Client: The target is a tetratricopeptide repeat-containing protein from Desulfovibrionales: MNLQRQHRETLLILGYMYLRMGELERAGRLFAALIAASGERTGSSGTPALDFLDRLAHASMAMVDLERDDPGAALDNLHKAMDGRVLSSREAALHLLRARALWRQDRREEARQAVDAFIGLGGRLDGGQSDGEAKSALSAKSGTRA

The starting antibody Fv is: VH: QVQLQESGPGLVKPSETLSLTCTVSGGSISERISLWGWIRQPPGKGLEWIGSILYTGLTKYNPSLKSRVTISVDTSKNQFSLKMNSMTAADTAVYYCARQLLKIRWDYPFPLDGYFDYWGQGTLVTVSS VL: QSALTQPPSVSGAPGQRVAISCTGSSALFRRLGGIHWYQQLPRTAPKLLIYGNDKRPSGVPDRFSGSQSGTSASLVITGLQPEDEADYFCQSEDLISIIQVFGTGTKVTVL

Predicted complex (target, then binder):
Amino acid sequence: MNLQRQHRETLLILGYMYLRMGELERAGRLFAALIAASGERTGSSGTPALDFLDRLAHASMAMVDLERDDPGAALDNLHKAMDGRVLSSREAALHLLRARALWRQDRREEARQAVDAFIGLGGRLDGGQSDGEAKSALSAKSGTRA
Amino acid sequence: QVQLQESGPGLVKPSETLSLTCTVSGGSISERISLWGWIRQPPGKGLEWIGSILYTGLTKYNPSLKSRVTISVDTSKNQFSLKMNSMTAADTAVYYCARQLLKIRWDYPFPLDGYFDYWGQGTLVTVSS
Amino acid sequence: QSALTQPPSVSGAPGQRVAISCTGSSALFRRLGGIHWYQQLPRTAPKLLIYGNDKRPSGVPDRFSGSQSGTSASLVITGLQPEDEADYFCQSEDLISIIQVFGTGTKVTVL
């Protein structure tokens, strides 16, 4: 018995602070530890569902994965953060991250569909640097890129 | 309850360096995961963030001030400090130290931006020859 | 450059409702990370009033409420009292650049 909810919250906050300050390796190690602890908890207890903190750790790790230019890992983590749920408008940003990862893998139609989902949840593209891949996906012609 | 107190000179000559210290009591700078910030307010004007520091020494600065600002932390004294070089009359302001707390929102997939939950009383710094 | 704009002043009689707007670029509001509000009584330090758009810290009366919609946030004071006469500032962070942005400030006058 070792990872209490309060300790998981503290580690998430610390990882987020490192991520915000550009300390990607430190942030990544903290989120990876939280994700590893999640696997032990869900696997050993027989509990199948991720809780909110598990999903937040995966969403945060996807941000690290994108900054490391690892879109495959980002997509795996985003799948866990979404966890088969119907997303709320507050969660629209998960689709924006997904669009960025898909674009980097040259999966242009899927990236466009992710941008459409982001917009459908009330998201807006404003031309910021993080939106550049999403704007490219939105403007790409269907079927013209191989 | 965490309390913050600014200390340092109230008068600085033009071109000289301002040096302020914030002493934290009722809690430890390293006890919680927080940022520790400096904010200033020219008389009758709004608030301007100067910079923030993590207890590990990692800093973030307002880009408009970055070239002349240094923030440091001394966890053994439970203090953090501000140095600002090349002071001018435009730098006359009340200087505040504050704790910047991050909170996880349970209905949101990403942590919230930080907010300043505890403030020092402020110290007026006048830049005058 | 990111900015949060507030009206310079609002006024109301005791018992009335006043609202203070805070508007900015979509970059400051897209994160939905929250708008925070501070009350600054004359010659005092700012005090946290609202965090995360709509949360009140312990000790803040429930006549203060906050909301956010689109690129605008609002602080509402119901049942306006003489002690509410103060300056009010909103605040947000640009998460990408990690710049703390304070609003231009609003003076509330109680008539």

Where do they meet?

Consultant: The structures are computed, so every effect on binding is a prediction too. Binder residues carry HC or LC, for heavy or light chain, numbered sequentially along each; unprefixed residues are the target's.

The HC loops cover a hydrophobic helical surface around Ile13, Met17, Tyr18 and Met21, while HC Phe110 lies against Ala59, Met63, Leu94 and Leu97. Salt bridges join HC Asp107 to Arg90 and LC Glu93 to Arg20.

Client: The opening round is LC I98F, at an isoleucine touching Arg20 and Met21. What happens?

Consultant: Predicted binding is about the same, so the starting design remains the incumbent, our best so far. Phenylalanine keeps only Arg20. The pose shifts and LC Arg31 gains a hydrogen bond to the Gly122 backbone, so gains may offset losses.

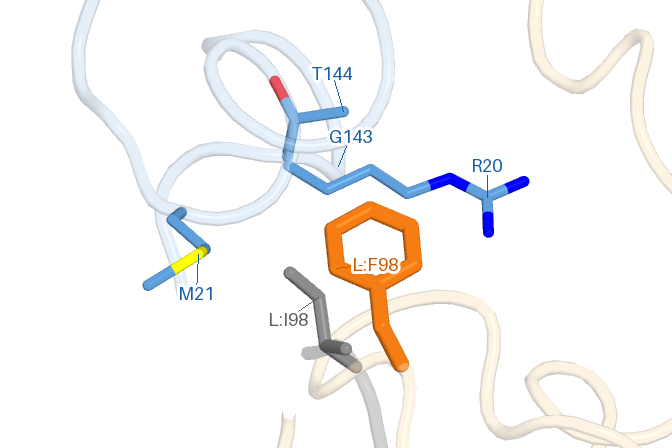
LC I98F, with the old side chain gray, the new one orange, and target Arg20, Met21, Gly143 and Thr144 blue. Each close-up shows one of several predicted models, with close polar atoms joined by dashes; the description keeps to bonds found in a majority of the models.

Client: What about HC W106E? That CDR-H3 tryptophan rests on Glu9, Phe52 and Leu53.

Consultant: This is expected to be a stronger binder and becomes the incumbent. Glutamate retains only Phe52. Less packing hardly explains a gain, but an acid may suit the nearby Arg5.

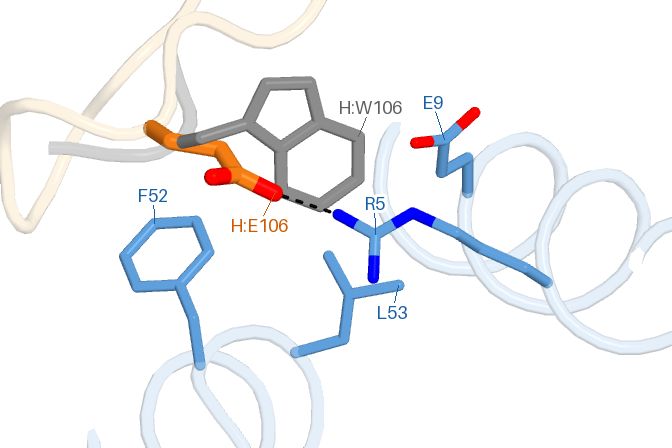
HC W106E with target Arg5, Glu9, Phe52 and Leu53.

Client: And HC I33W/T56F/E106D/P109Y? Beforehand, HC Ile33 touches Ile13, HC Thr56 grazes Tyr18, HC Glu106 meets Phe52, and HC Pro109 has no consistent partner.

Consultant: Expect a much weaker binder; the incumbent stays. No reliable pose emerges. Three new aromatic side chains could crowd the interface, but this round cannot single out a mutation.

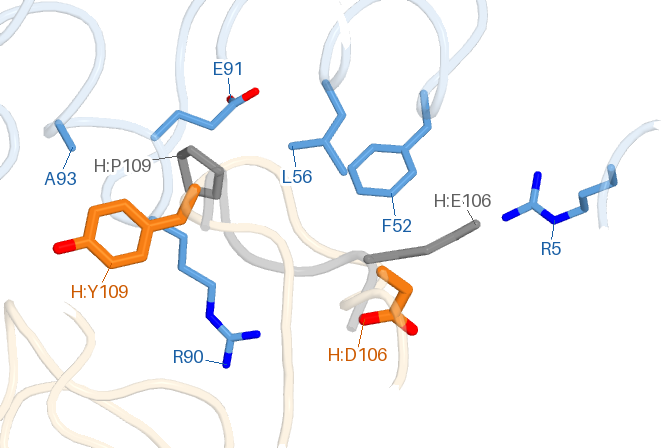
HC E106D/P109Y with target Arg5, Phe52, Leu56, Arg90 and Glu91.

Client: HC R105S replaces a CDR-H3 arginine that only brushes Phe52. How does it fare?

Consultant: It takes over as incumbent, being expected to bind more strongly. Serine also just brushes Phe52, but the pose shifts: HC Ile33 gains Leu14 and Met17, while HC Pro111 loses Leu56. The arginine lies near Arg90 in the starting model, so relief of charge repulsion is plausible.

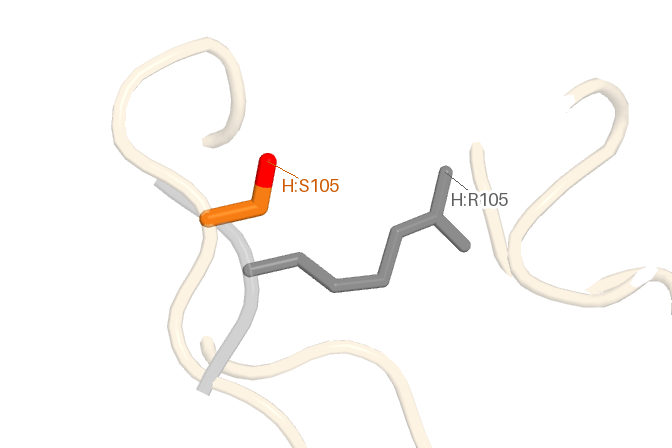
HC R105S, with no target residue near enough to draw.

Client: What does HC K60D do? This CDR-H2 lysine leans on Met21.

Consultant: The prediction is a far weaker binder, so lysine stays. The antibody cannot be placed with confidence. Aspartate reverses the charge and lacks the long hydrocarbon stem that can lie against methionine; either could matter.

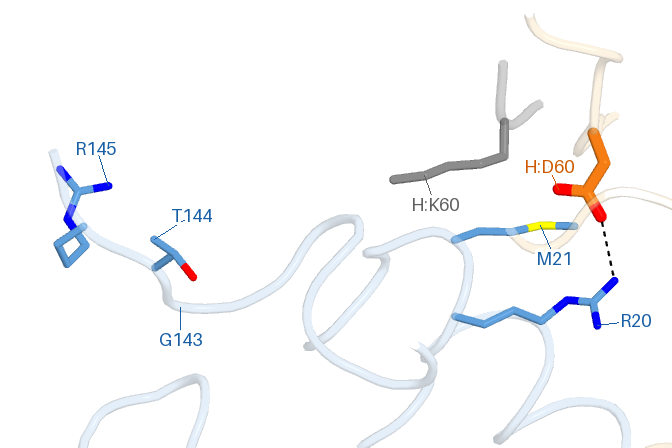
HC K60D with target Arg20, Met21, Thr144 and Arg145.

Client: And HC I33W alone? The CDR-H1 isoleucine now contacts Ile13, Leu14 and Met17.

Consultant: It is expected to be a much weaker binder and is dropped. Again there is no dependable pose. Tryptophan is probably too bulky against this helix, which might also account for the earlier combination's result.

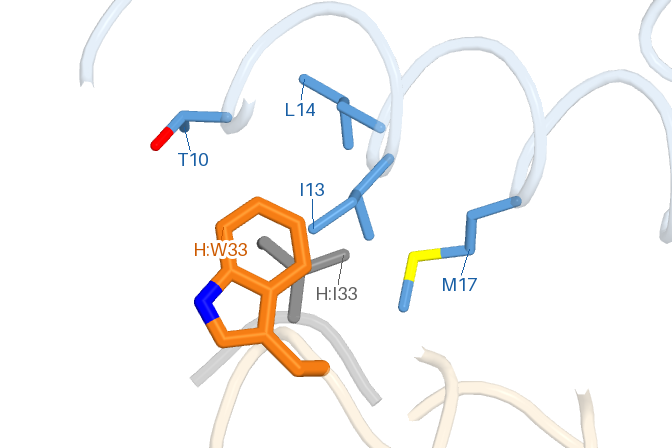
HC I33W with target Thr10, Ile13, Leu14 and Met17.

Client: Next door, HC S34H changes a serine that scarcely reaches Met17. What follows?

Consultant: Serine stays, because a far weaker binder is predicted. Histidine makes no better contact, and amid other rearrangements HC Ile33 loses Leu14 and HC Phe110 loses Leu94. The ring may disturb neighboring loops.

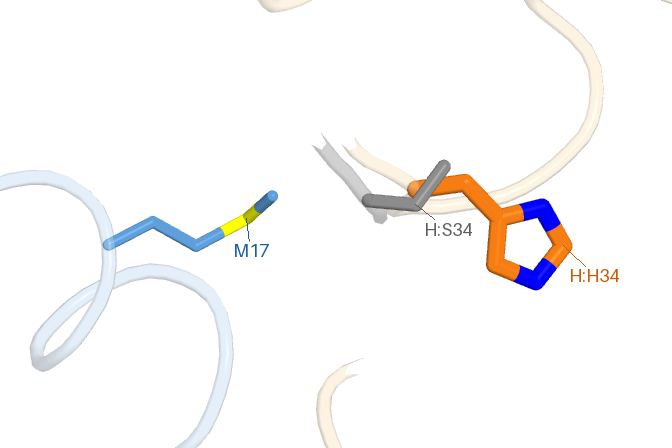
HC S34H with target Met17.

Client: How about HC L54M, where the CDR-H2 leucine sits against Tyr18?

Consultant: A stronger binder is expected, making this the incumbent. Methionine spans Met17, Tyr18 and Met21. Its flexible, unbranched chain probably follows this hydrophobic surface better, although HC Ile33 and HC Leu102 give up some packing.

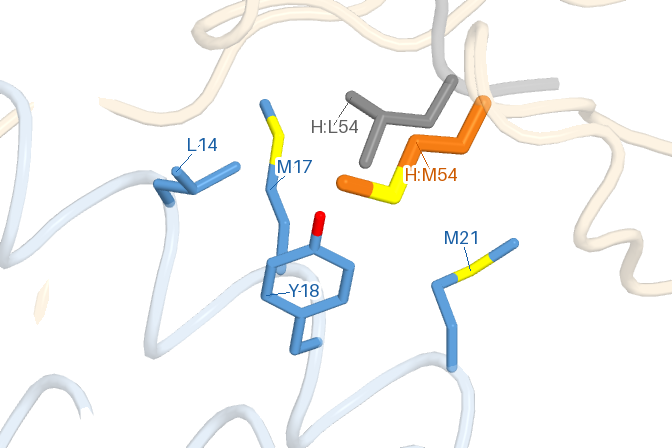
HC L54M with target Leu14, Met17, Tyr18 and Met21.

Client: And LC I98L? That CDR-L3 isoleucine now touches Arg20, Gly143 and Thr144.

Consultant: It is predicted to be a much weaker binder and is set aside. Leucine holds only Arg20, and LC Asp54 loses a salt bridge to Arg90. Shape may matter beside the target's tail, though phenylalanine's neutral result in the starting design suggests this depends on context.

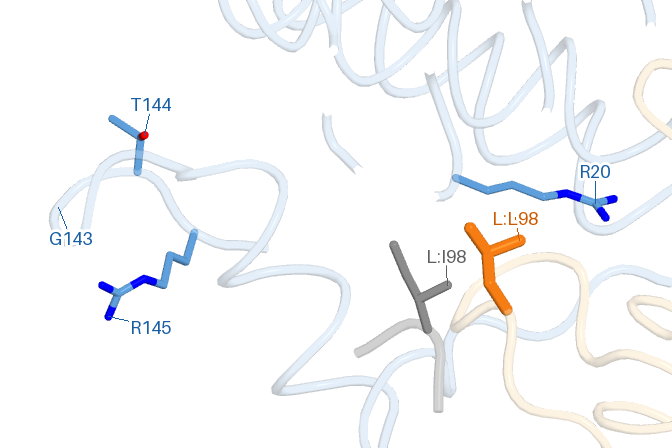
LC I98L with target Arg20, Gly143, Thr144 and Arg145.

Client: What of HC R32S/I33V/L102I/D113I? HC Arg32 touches Leu14; HC Ile33, Thr10 and Ile13; and HC Leu102, Tyr16 and Met17. HC Asp113 meets Tyr16 and forms a salt bridge with Arg20.

Consultant: Together they are expected to make a stronger binder, and all enter the incumbent. HC Ser32 has no lasting contact, HC Val33 keeps Ile13, and HC Ile102 covers Ile13 and Met17. HC Ile113 lies against Tyr16 and Arg20, whose backbone gains a hydrogen bond from LC Asp94 or whose side chain reaches that residue's backbone. Better hydrophobic fit may outweigh the lost salt bridge, but no mutation earns individual credit.

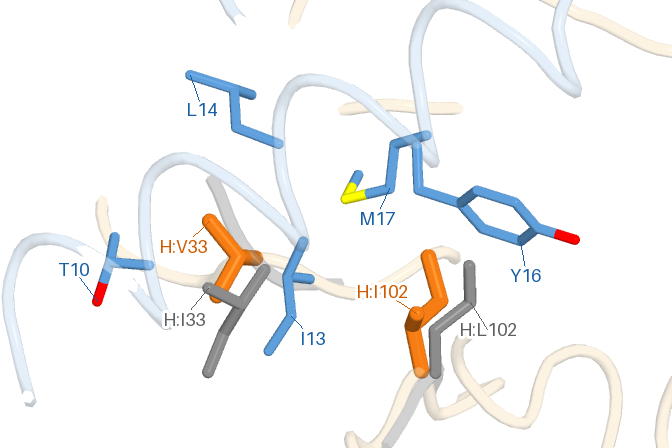
HC I33V/L102I with target Thr10, Ile13, Leu14, Tyr16 and Met17.

Client: HC P109L replaces a CDR-H3 proline now resting on Glu91 and Leu94. What is the result?

Consultant: A much weaker binder is expected, so proline remains. Leucine reaches Phe52, Leu56 and Leu94, but HC Asp107 loses its packing against Arg90, and HC Phe110 and HC Ile113 lose Tyr16. Proline's rigidity probably positions these neighbors.

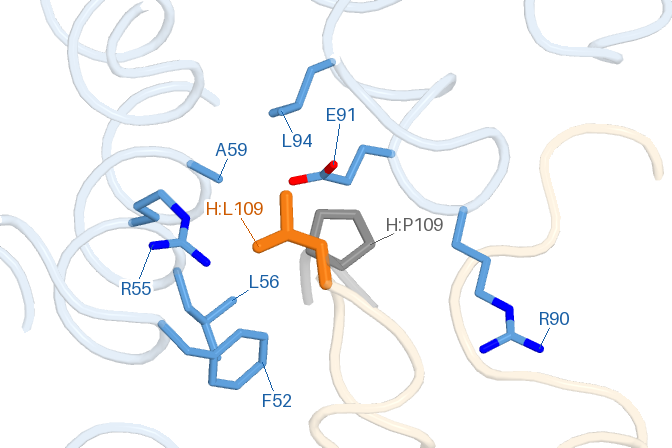
HC P109L with target Phe52, Leu56, Arg90, Glu91 and Leu94.

Client: What about HC M54L/L58F/F110P with LC I96S? HC Met54 touches Met17 and Tyr18; HC Leu58, Tyr18, Met21 and Glu23; and HC Phe110, Tyr16, Ala59, Ser60, Met63, Leu94 and Leu97. LC Ile96 contacts Ser142 and Gly143 and shares a backbone hydrogen bond with Thr144.

Consultant: The incumbent holds, as this is predicted to be a far weaker binder. In a shifted pose, HC Leu54 meets Leu14 and HC Phe58 spreads along that helix. HC Pro110 reaches just Tyr16 and Leu56, and LC Ser96 has no stable contact. Losing the aromatic anchor is a plausible cause, though it is not isolated.

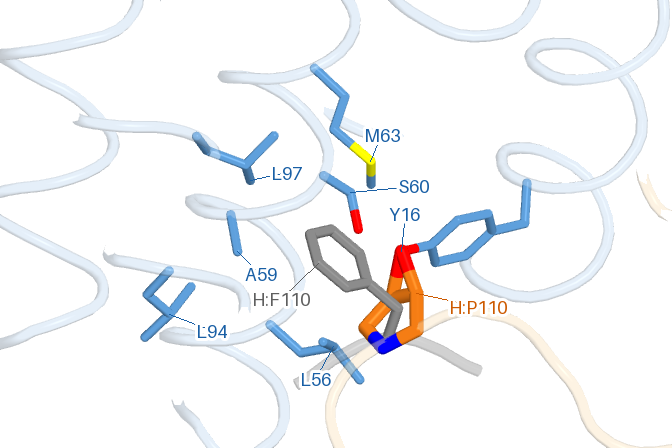
HC F110P with target Tyr16, Leu56, Ala59, Met63, Leu94 and Leu97.

Client: And HC Y108Q, at a CDR-H3 tyrosine lying against Arg90?

Consultant: Expect a much weaker binder; tyrosine is kept. Glutamine hardly reaches Arg90, and HC Asp107 loses packing there too. A broad ring likely supports arginine better than a flexible amide does.

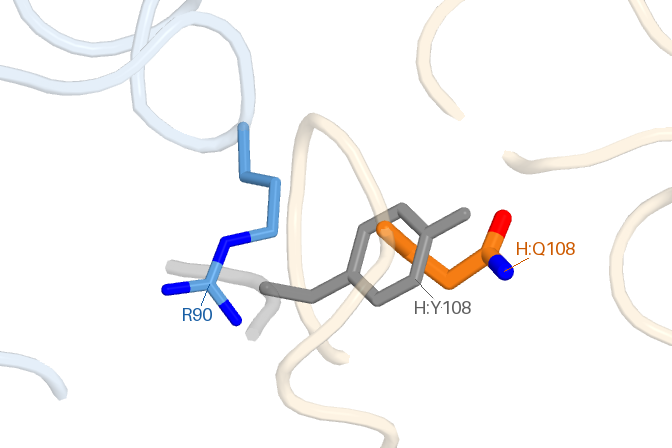
HC Y108Q with target Arg90.

Client: HC D107Y changes the aspartate that both packs and forms a salt bridge with Arg90. How does that compare?

Consultant: It is expected to be a far weaker binder, leaving the incumbent in place. Tyrosine touches Arg90 without pairing charges, the pose shifts, and HC Glu106 loses a salt bridge to Arg5. The negative charge probably helps locate the loop.

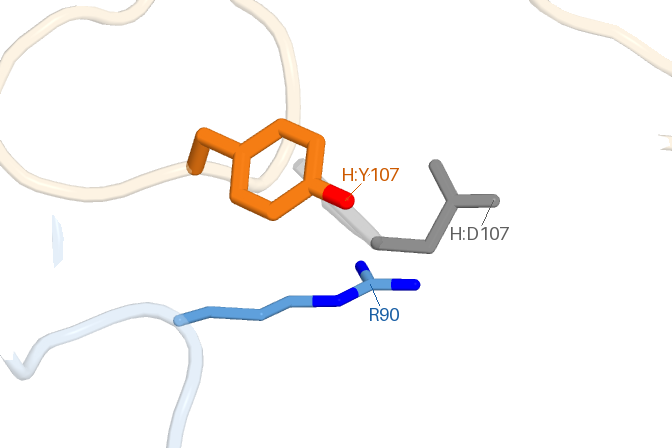
HC D107Y with target Arg90, the old binder overlaid on the new pose.

Client: Which design is best overall?

Consultant: The one carrying HC R32S/I33V/L54M/L102I/R105S/W106E/D113I, with LC unchanged. It is expected to be a much stronger binder than the start, and its interface is confidently modelled: VH: QVQLQESGPGLVKPSETLSLTCTVSGGSISESVSLWGWIRQPPGKGLEWIGSIMYTGLTKYNPSLKSRVTISVDTSKNQFSLKMNSMTAADTAVYYCARQLIKISEDYPFPLIGYFDYWGQGTLVTVSS VL: QSALTQPPSVSGAPGQRVAISCTGSSALFRRLGGIHWYQQLPRTAPKLLIYGNDKRPSGVPDRFSGSQSGTSASLVITGLQPEDEADYFCQSEDLISIIQVFGTGTKVTVL

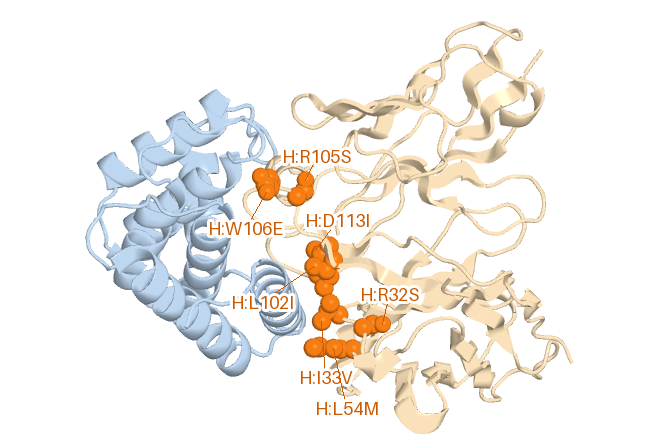
The final complex, with the target pale blue, the binder pale orange and mutated side chains as orange spheres.

Client: So what does this target want?

Consultant: The predictions favor moderately sized hydrophobic side chains along the helix from Ile13 to Met21: HC Val33, HC Leu35, HC Met54, HC Leu58 and HC Ile102. They favor an aromatic HC Phe110 against Met63, Leu94 and Leu97, beside a rigid HC Pro109. Acids meet the target's arginines: HC Glu106 at Arg5, LC Glu93 and LC Asp94 at Arg20, and HC Asp107 at Arg90, supported by the HC Tyr108 ring. Serine is preferred to arginine at HC 105.

They disfavor bulky rings at HC 33 and HC 34, aspartate at HC 60, leucine at LC 98, and mutations that give up the charge, ring or rigidity of HC 107 to 109.